The target is an inorganic diphosphatase from Bacillota, and the sequence used here may be just one domain of it.

Target sequence: MKELENNVYFWQKLDTLLLSCSCTIDRPKGTSHFKYSNLVYPVDYGFLSDTVGSDQAPIDVFKGTLHESYVKAIAISADILKKDCEVKLLVGCTEKETEKILQFLNQTQFQKAILVRRGKEMPSWAASD

The starting design, a 63-residue minibinder: GKREALMRSAKKYARTMYLMLRENNPDPPEEEIQRKFKDALRQIFAPFLSKEEIEEVIRWVLQ

The site on the target includes a helical stretch from V8 to S20, a loop from H67 to Y70, and the C-terminal region from R118 onward. All structures and effects on binding described here were computed, not measured. Each mutant was compared with its parent, the best design up to that point.

## Mutant 1: L21V/A40Y

In this binder, L21V/A40Y was predicted to boost binding. The starting design could not be placed reliably on the target, but the mutant could. V21, in the binder's first helix, lay against target T16 and L19. Y40, in the second helix, hydrogen-bonded to target D15 and packed against D15, L19 and Y70. Tyrosine plausibly suited this partly acidic, partly greasy patch, though the replacements came together and neither can take sole credit. The mutant became the parent.

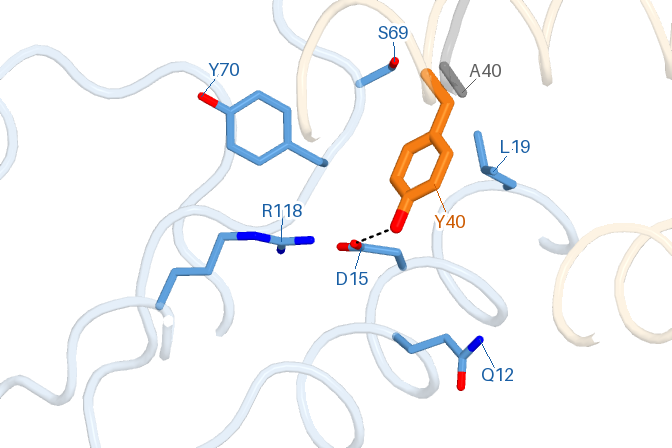
A40Y near target D15, L19 and Y70, with the old side chain in gray, the new one in orange and target residues in blue. Only one of the repeated predictions is pictured each time, with dashes for its possible hydrogen bonds; the text follows the consensus of the predictions, so the two can differ.

## Mutant 2: M20L

With M20L in place, the binder was expected to bind about as well as the parent. The first-helix methionine had only grazed target T16, whereas leucine rested against it, and binder S9 gained a hydrogen bond to the backbone of target A126. The added contacts brought no evident benefit, and M20 stayed.

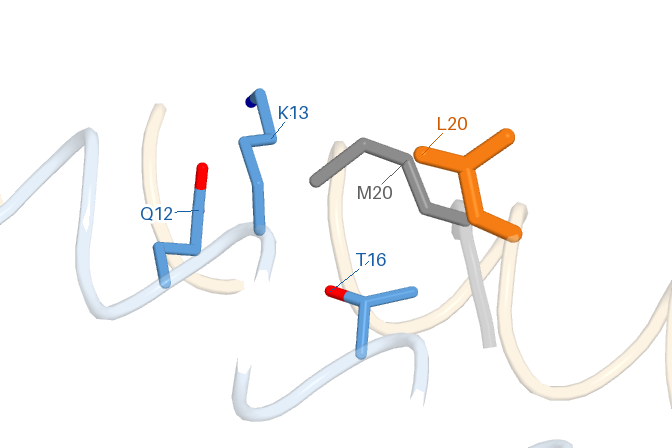
M20L beside target Q12, K13 and T16.

## Mutant 3: Y40K

For Y40K, predicted affinity was far lower than the parent's. Tyrosine had engaged target D15, L19 and Y70, and with lysine the binder no longer had a dependable binding mode. One might have expected a salt bridge to D15, but a long, flexible, charged side chain may have sat poorly beside L19 and Y70. Y40 was kept.

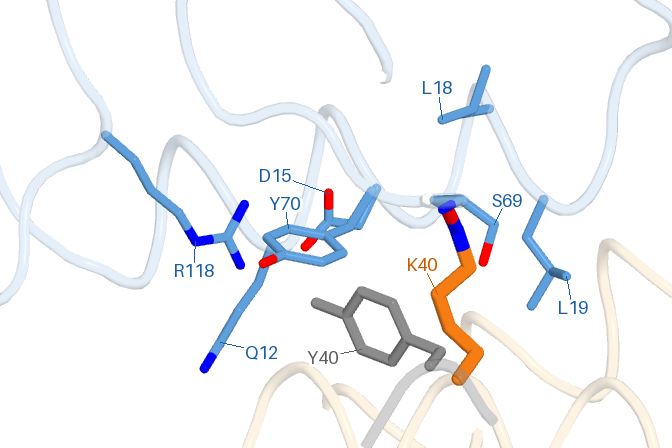
Y40K among target D15, L19, Y70 and R118.

## Mutant 4: S9I

Against the target, S9I made for an essentially unchanged binder in the prediction. Serine in the first helix had scarcely reached target M122, while isoleucine packed against both M122 and S124. Extra hydrophobic bulk here apparently bought little, and the replacement was not carried forward.

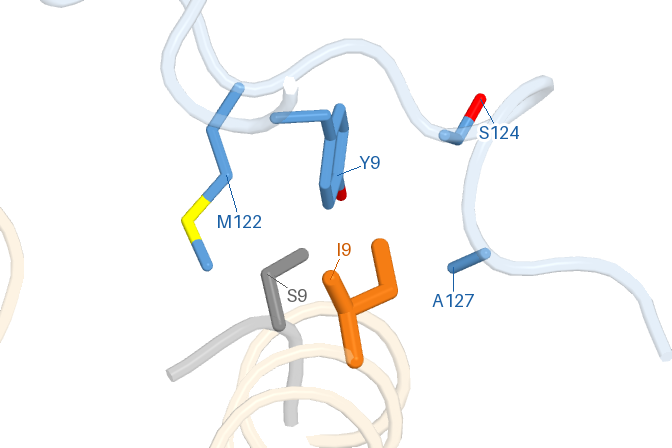
S9I near target Y9, M122, S124 and A127.

## Mutant 5: N25E

The computed verdict on N25E was weaker binding. N25, in the loop after the binder's first helix, had rested on target S20, and the glutamate mutant could not be positioned with any certainty. A negative charge may have been unwelcome there, although there was no trustworthy structure to show why. The parent kept N25.

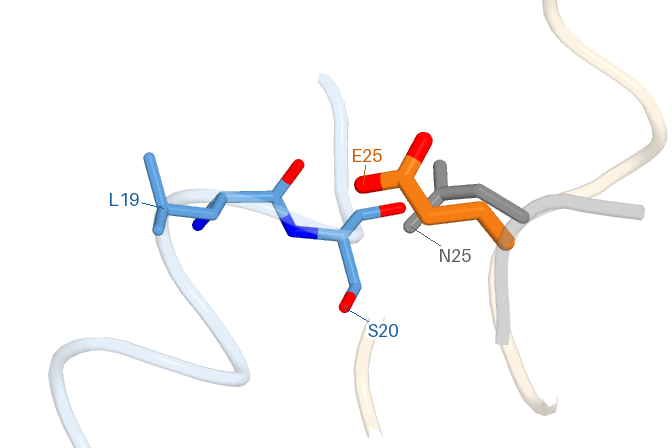
N25E, laid onto the parent's pose, beside target L19 and S20.

## Mutant 6: Y13F

In this binder, Y13F did not appreciably alter predicted binding. The first-helix ring still lay against target V8, Y9 and Q12, and the backbone hydrogen bond to Q12 survived. Only the contact with target M122 went. The hydroxyl therefore seemed dispensable in this parent, but removing it offered no advantage, so Y13 remained.

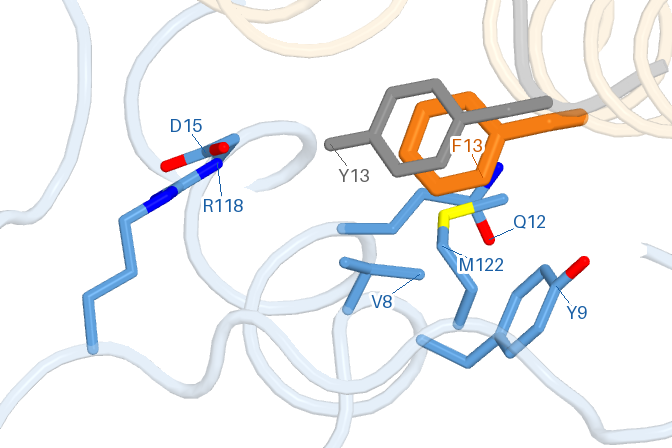
Y13F with target V8, Y9, Q12 and M122.

## Mutant 7: K12L

With K12L in place, modelled binding was much the same. The first-helix lysine had only brushed target A127, and leucine made no lasting contact, although binder L6 picked up target M122. Position 12 was probably too peripheral for its charge to matter, and the lysine stayed.

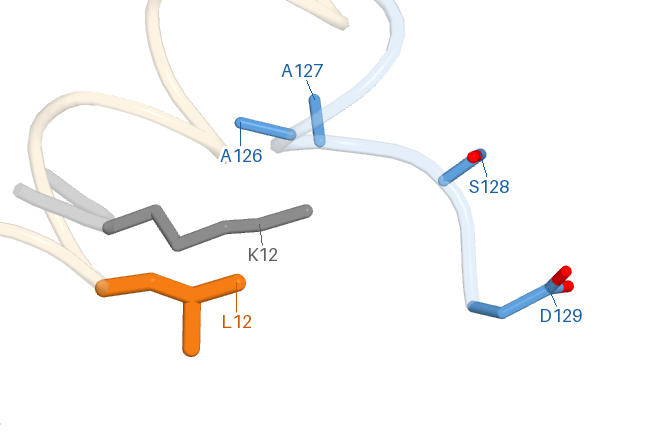
K12L near target A126, A127, S128 and D129.

## Mutant 8: N24V

For N24V, predicted affinity was higher than the parent's. At the end of the first helix, asparagine and valine both packed against target S20, while farther away binder F48 gained a contact with target E121. The local contacts thus did not explain the gain. A compact nonpolar side chain may have fitted more snugly, or subtly reseated the binder. This became the parent.

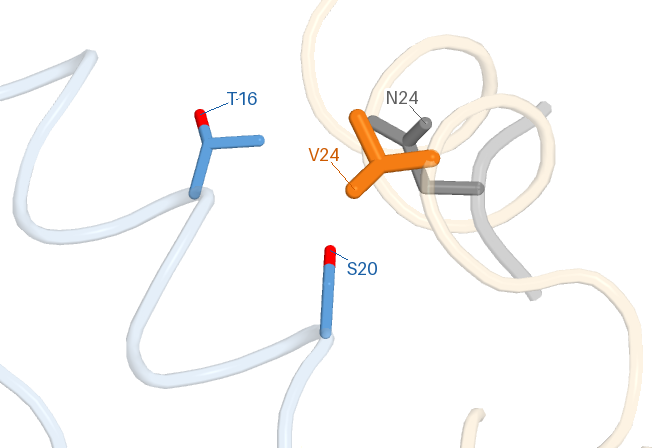
N24V beside target T16 and S20.

## Mutant 9: N25Q

N25Q made for a binder of similar predicted strength. In the new parent, N25 touched target S20 and hydrogen-bonded to its backbone, and glutamine kept only the packing. Binder S9 and M20 gained contacts with target W125 and Q12, respectively, while F48 lost target E121. Tolerance of glutamine hinted that glutamate's trouble had been charge rather than length, though the parents differed. N25 was retained.

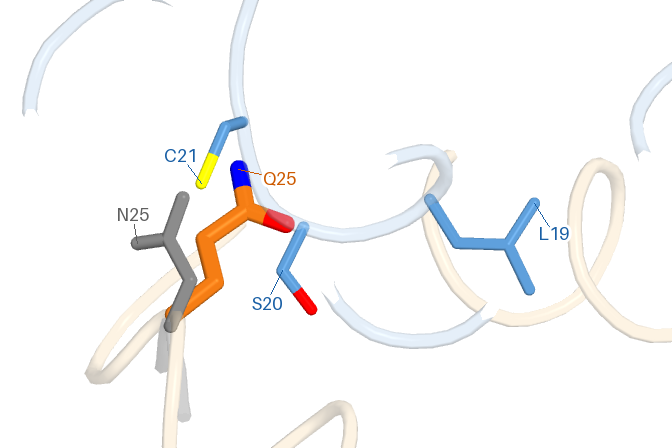
N25Q next to target L19, S20 and C21.

## Mutant 10: A10F/I44F

The computed call on A10F/I44F was far worse binding. In the first helix, F10 packed against target M122, which alanine had hardly reached. In the second, I44 had sat on target Y70 and P123, but F44 lay against R118 instead. Binder Y13 and M20 gained contacts with target V8 and Q12, respectively. Two bulky rings may have disturbed a close fit, but neither was tested alone, so the blame cannot be assigned. Both were dropped.

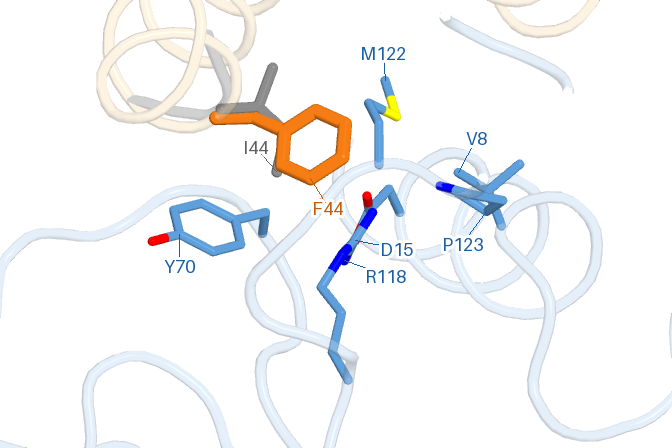
I44F among target Y70, R118, M122 and P123.

## Mutant 11: F48Q

In this binder, F48Q left predicted binding about where it was. F48, in the loop after the second helix, had covered target E121, M122 and P123, whereas glutamine held no persistent contact. That packing seemingly contributed less than its appearance suggested. The parent was unchanged.

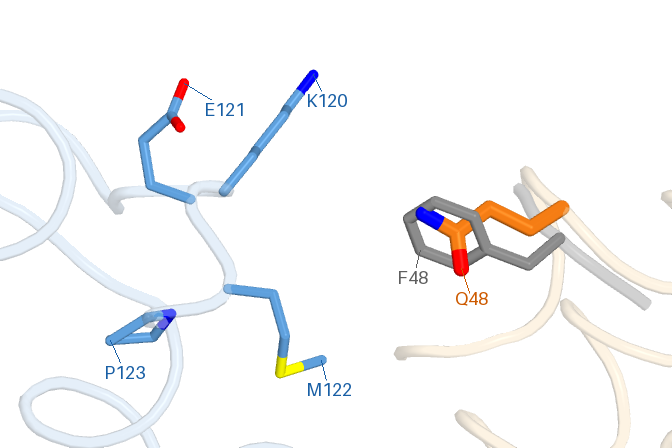
F48Q beside target K120, E121, M122 and P123.

## Mutant 12: V24S

With V24S in place, the binder was expected to bind worse. Valine had packed against target S20, which serine only skimmed. Both polar residues seen at this position had now fared worse than valine, suggesting that some nonpolar bulk was useful at the helix end. V24 stayed.

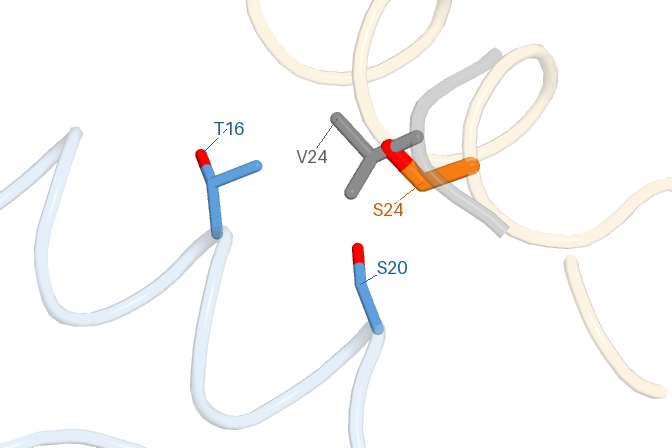
V24S near target T16 and S20.

## Mutant 13: F48W

For F48W, modelled affinity rose above the parent's. Tryptophan kept the contacts with target M122 and P123 and exchanged E121 for W125. Binder L6 also reached target A126, and S9 both touched W125 and hydrogen-bonded to its backbone. Since phenylalanine had been no better than glutamine, the gain probably came from the larger ring reaching W125, along with the closer engagement of the first helix. F48W was carried forward.

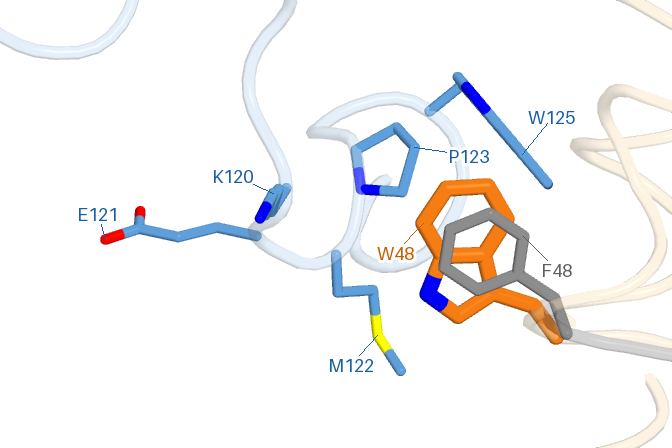
F48W with target E121, M122, P123 and W125.

## Mutant 14: Y40N

Against the target, Y40N made for a binder predicted to match the parent. Asparagine kept the hydrogen bond to target D15 and the packing against L19, and traded the Y70 contact for a hydrogen bond to the backbone of S69. Binder M17 lost target D15 and T16, and K36 lost its bond to the L19 backbone. Set beside lysine, this suggested that a neutral hydrogen-bonding partner for D15 mattered more than a ring. Y40 remained.

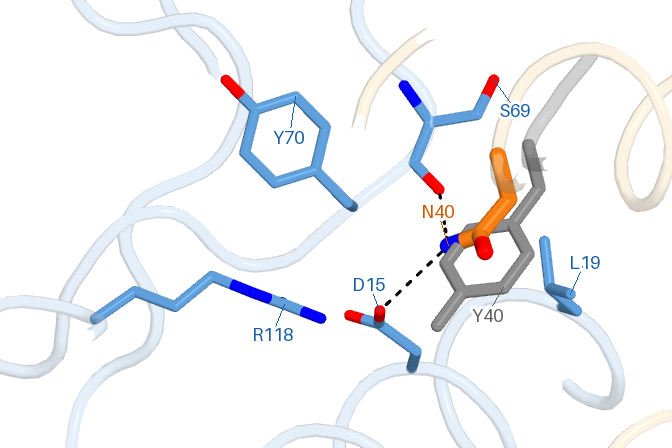
Y40N among target D15, L19, S69 and Y70.

## Mutant 15: K36Y

For K36Y, the prediction was weaker binding. The second-helix lysine had lain against target L19 and hydrogen-bonded to its backbone. Tyrosine made only glancing contact, and binder N25 also lost its bond to the backbone of target S20. A flexible amine could presumably reach a carbonyl that the rigid ring could not. K36 was kept.

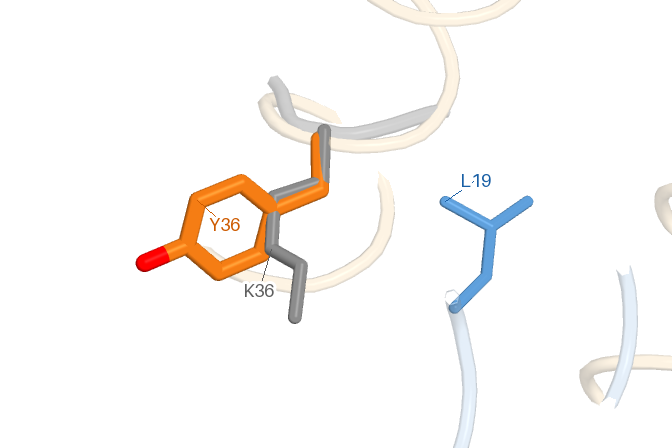
K36Y beside target L19.

## Mutant 16: S9G/V21L

In this binder, S9G/V21L was predicted to strengthen binding. Glycine gave up serine's backbone bond to target W125 and only brushed W125 and A126. Leucine, the starting residue at position 21, packed against target T16 and L19 as valine had, but without the backbone hydrogen bond to S20.

Elsewhere, binder Y13 gained a hydrogen bond to target R118, and N25 switched its bond from the backbone of S20 to the side chain. Binder M20 and V24 lost their contacts with target Q12 and S20, respectively. The interface seemed to have resettled as a whole, and neither replacement can be credited alone. Both were kept.

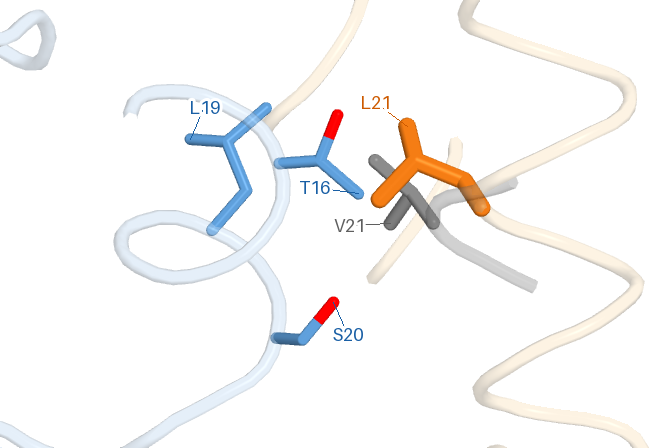
V21L with target T16, L19 and S20.

## The final design

Mutant 16 was the best of the series, with a confidently modelled interface and far better predicted binding than the start. Because position 21 had returned to leucine, its net replacements were S9G/N24V/A40Y/F48W.

Final sequence: GKREALMRGAKKYARTMYLMLREVNPDPPEEEIQRKFKDYLRQIFAPWLSKEEIEEVIRWVLQ

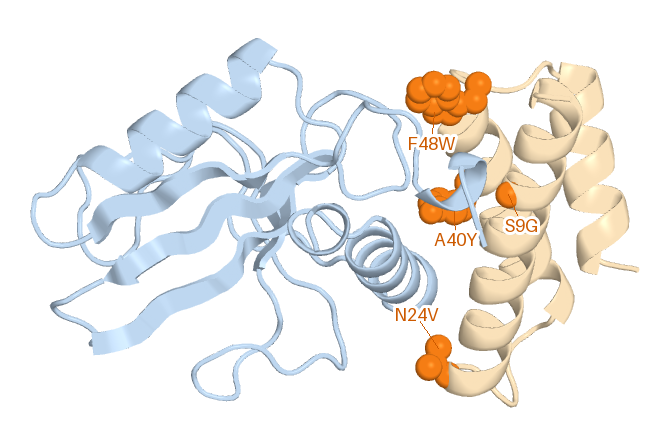
The whole final complex, with the target in pale blue, the binder in pale orange and side chains that differ from the start as orange spheres.

## What this target wants

Along the target's helical stretch, the predictions favored nonpolar packing edged with neutral hydrogen-bonding groups. Binder M17 and L21 covered target T16 and L19, and a ring at position 13 lay on V8 and Q12. Tyrosine or asparagine at binder position 40 served target D15, an amide at 25 suited S20, and valine did best at 24. Binder Q43 and I44 held the target loop around Y70, though neither was tested alone.

At the target's C-terminal end, the predictions favored tryptophan at binder position 48, which joined L6, A10, Y13 and F45 around target W125. They disfavored lysine at binder position 40, glutamate at 25, serine at 24, tyrosine in place of K36, and paired phenylalanines at 10 and 44. Isoleucine at 9 and leucine at 12 or 20 made little difference, so adding a greasy side chain or another contact was not in itself enough to improve predicted binding.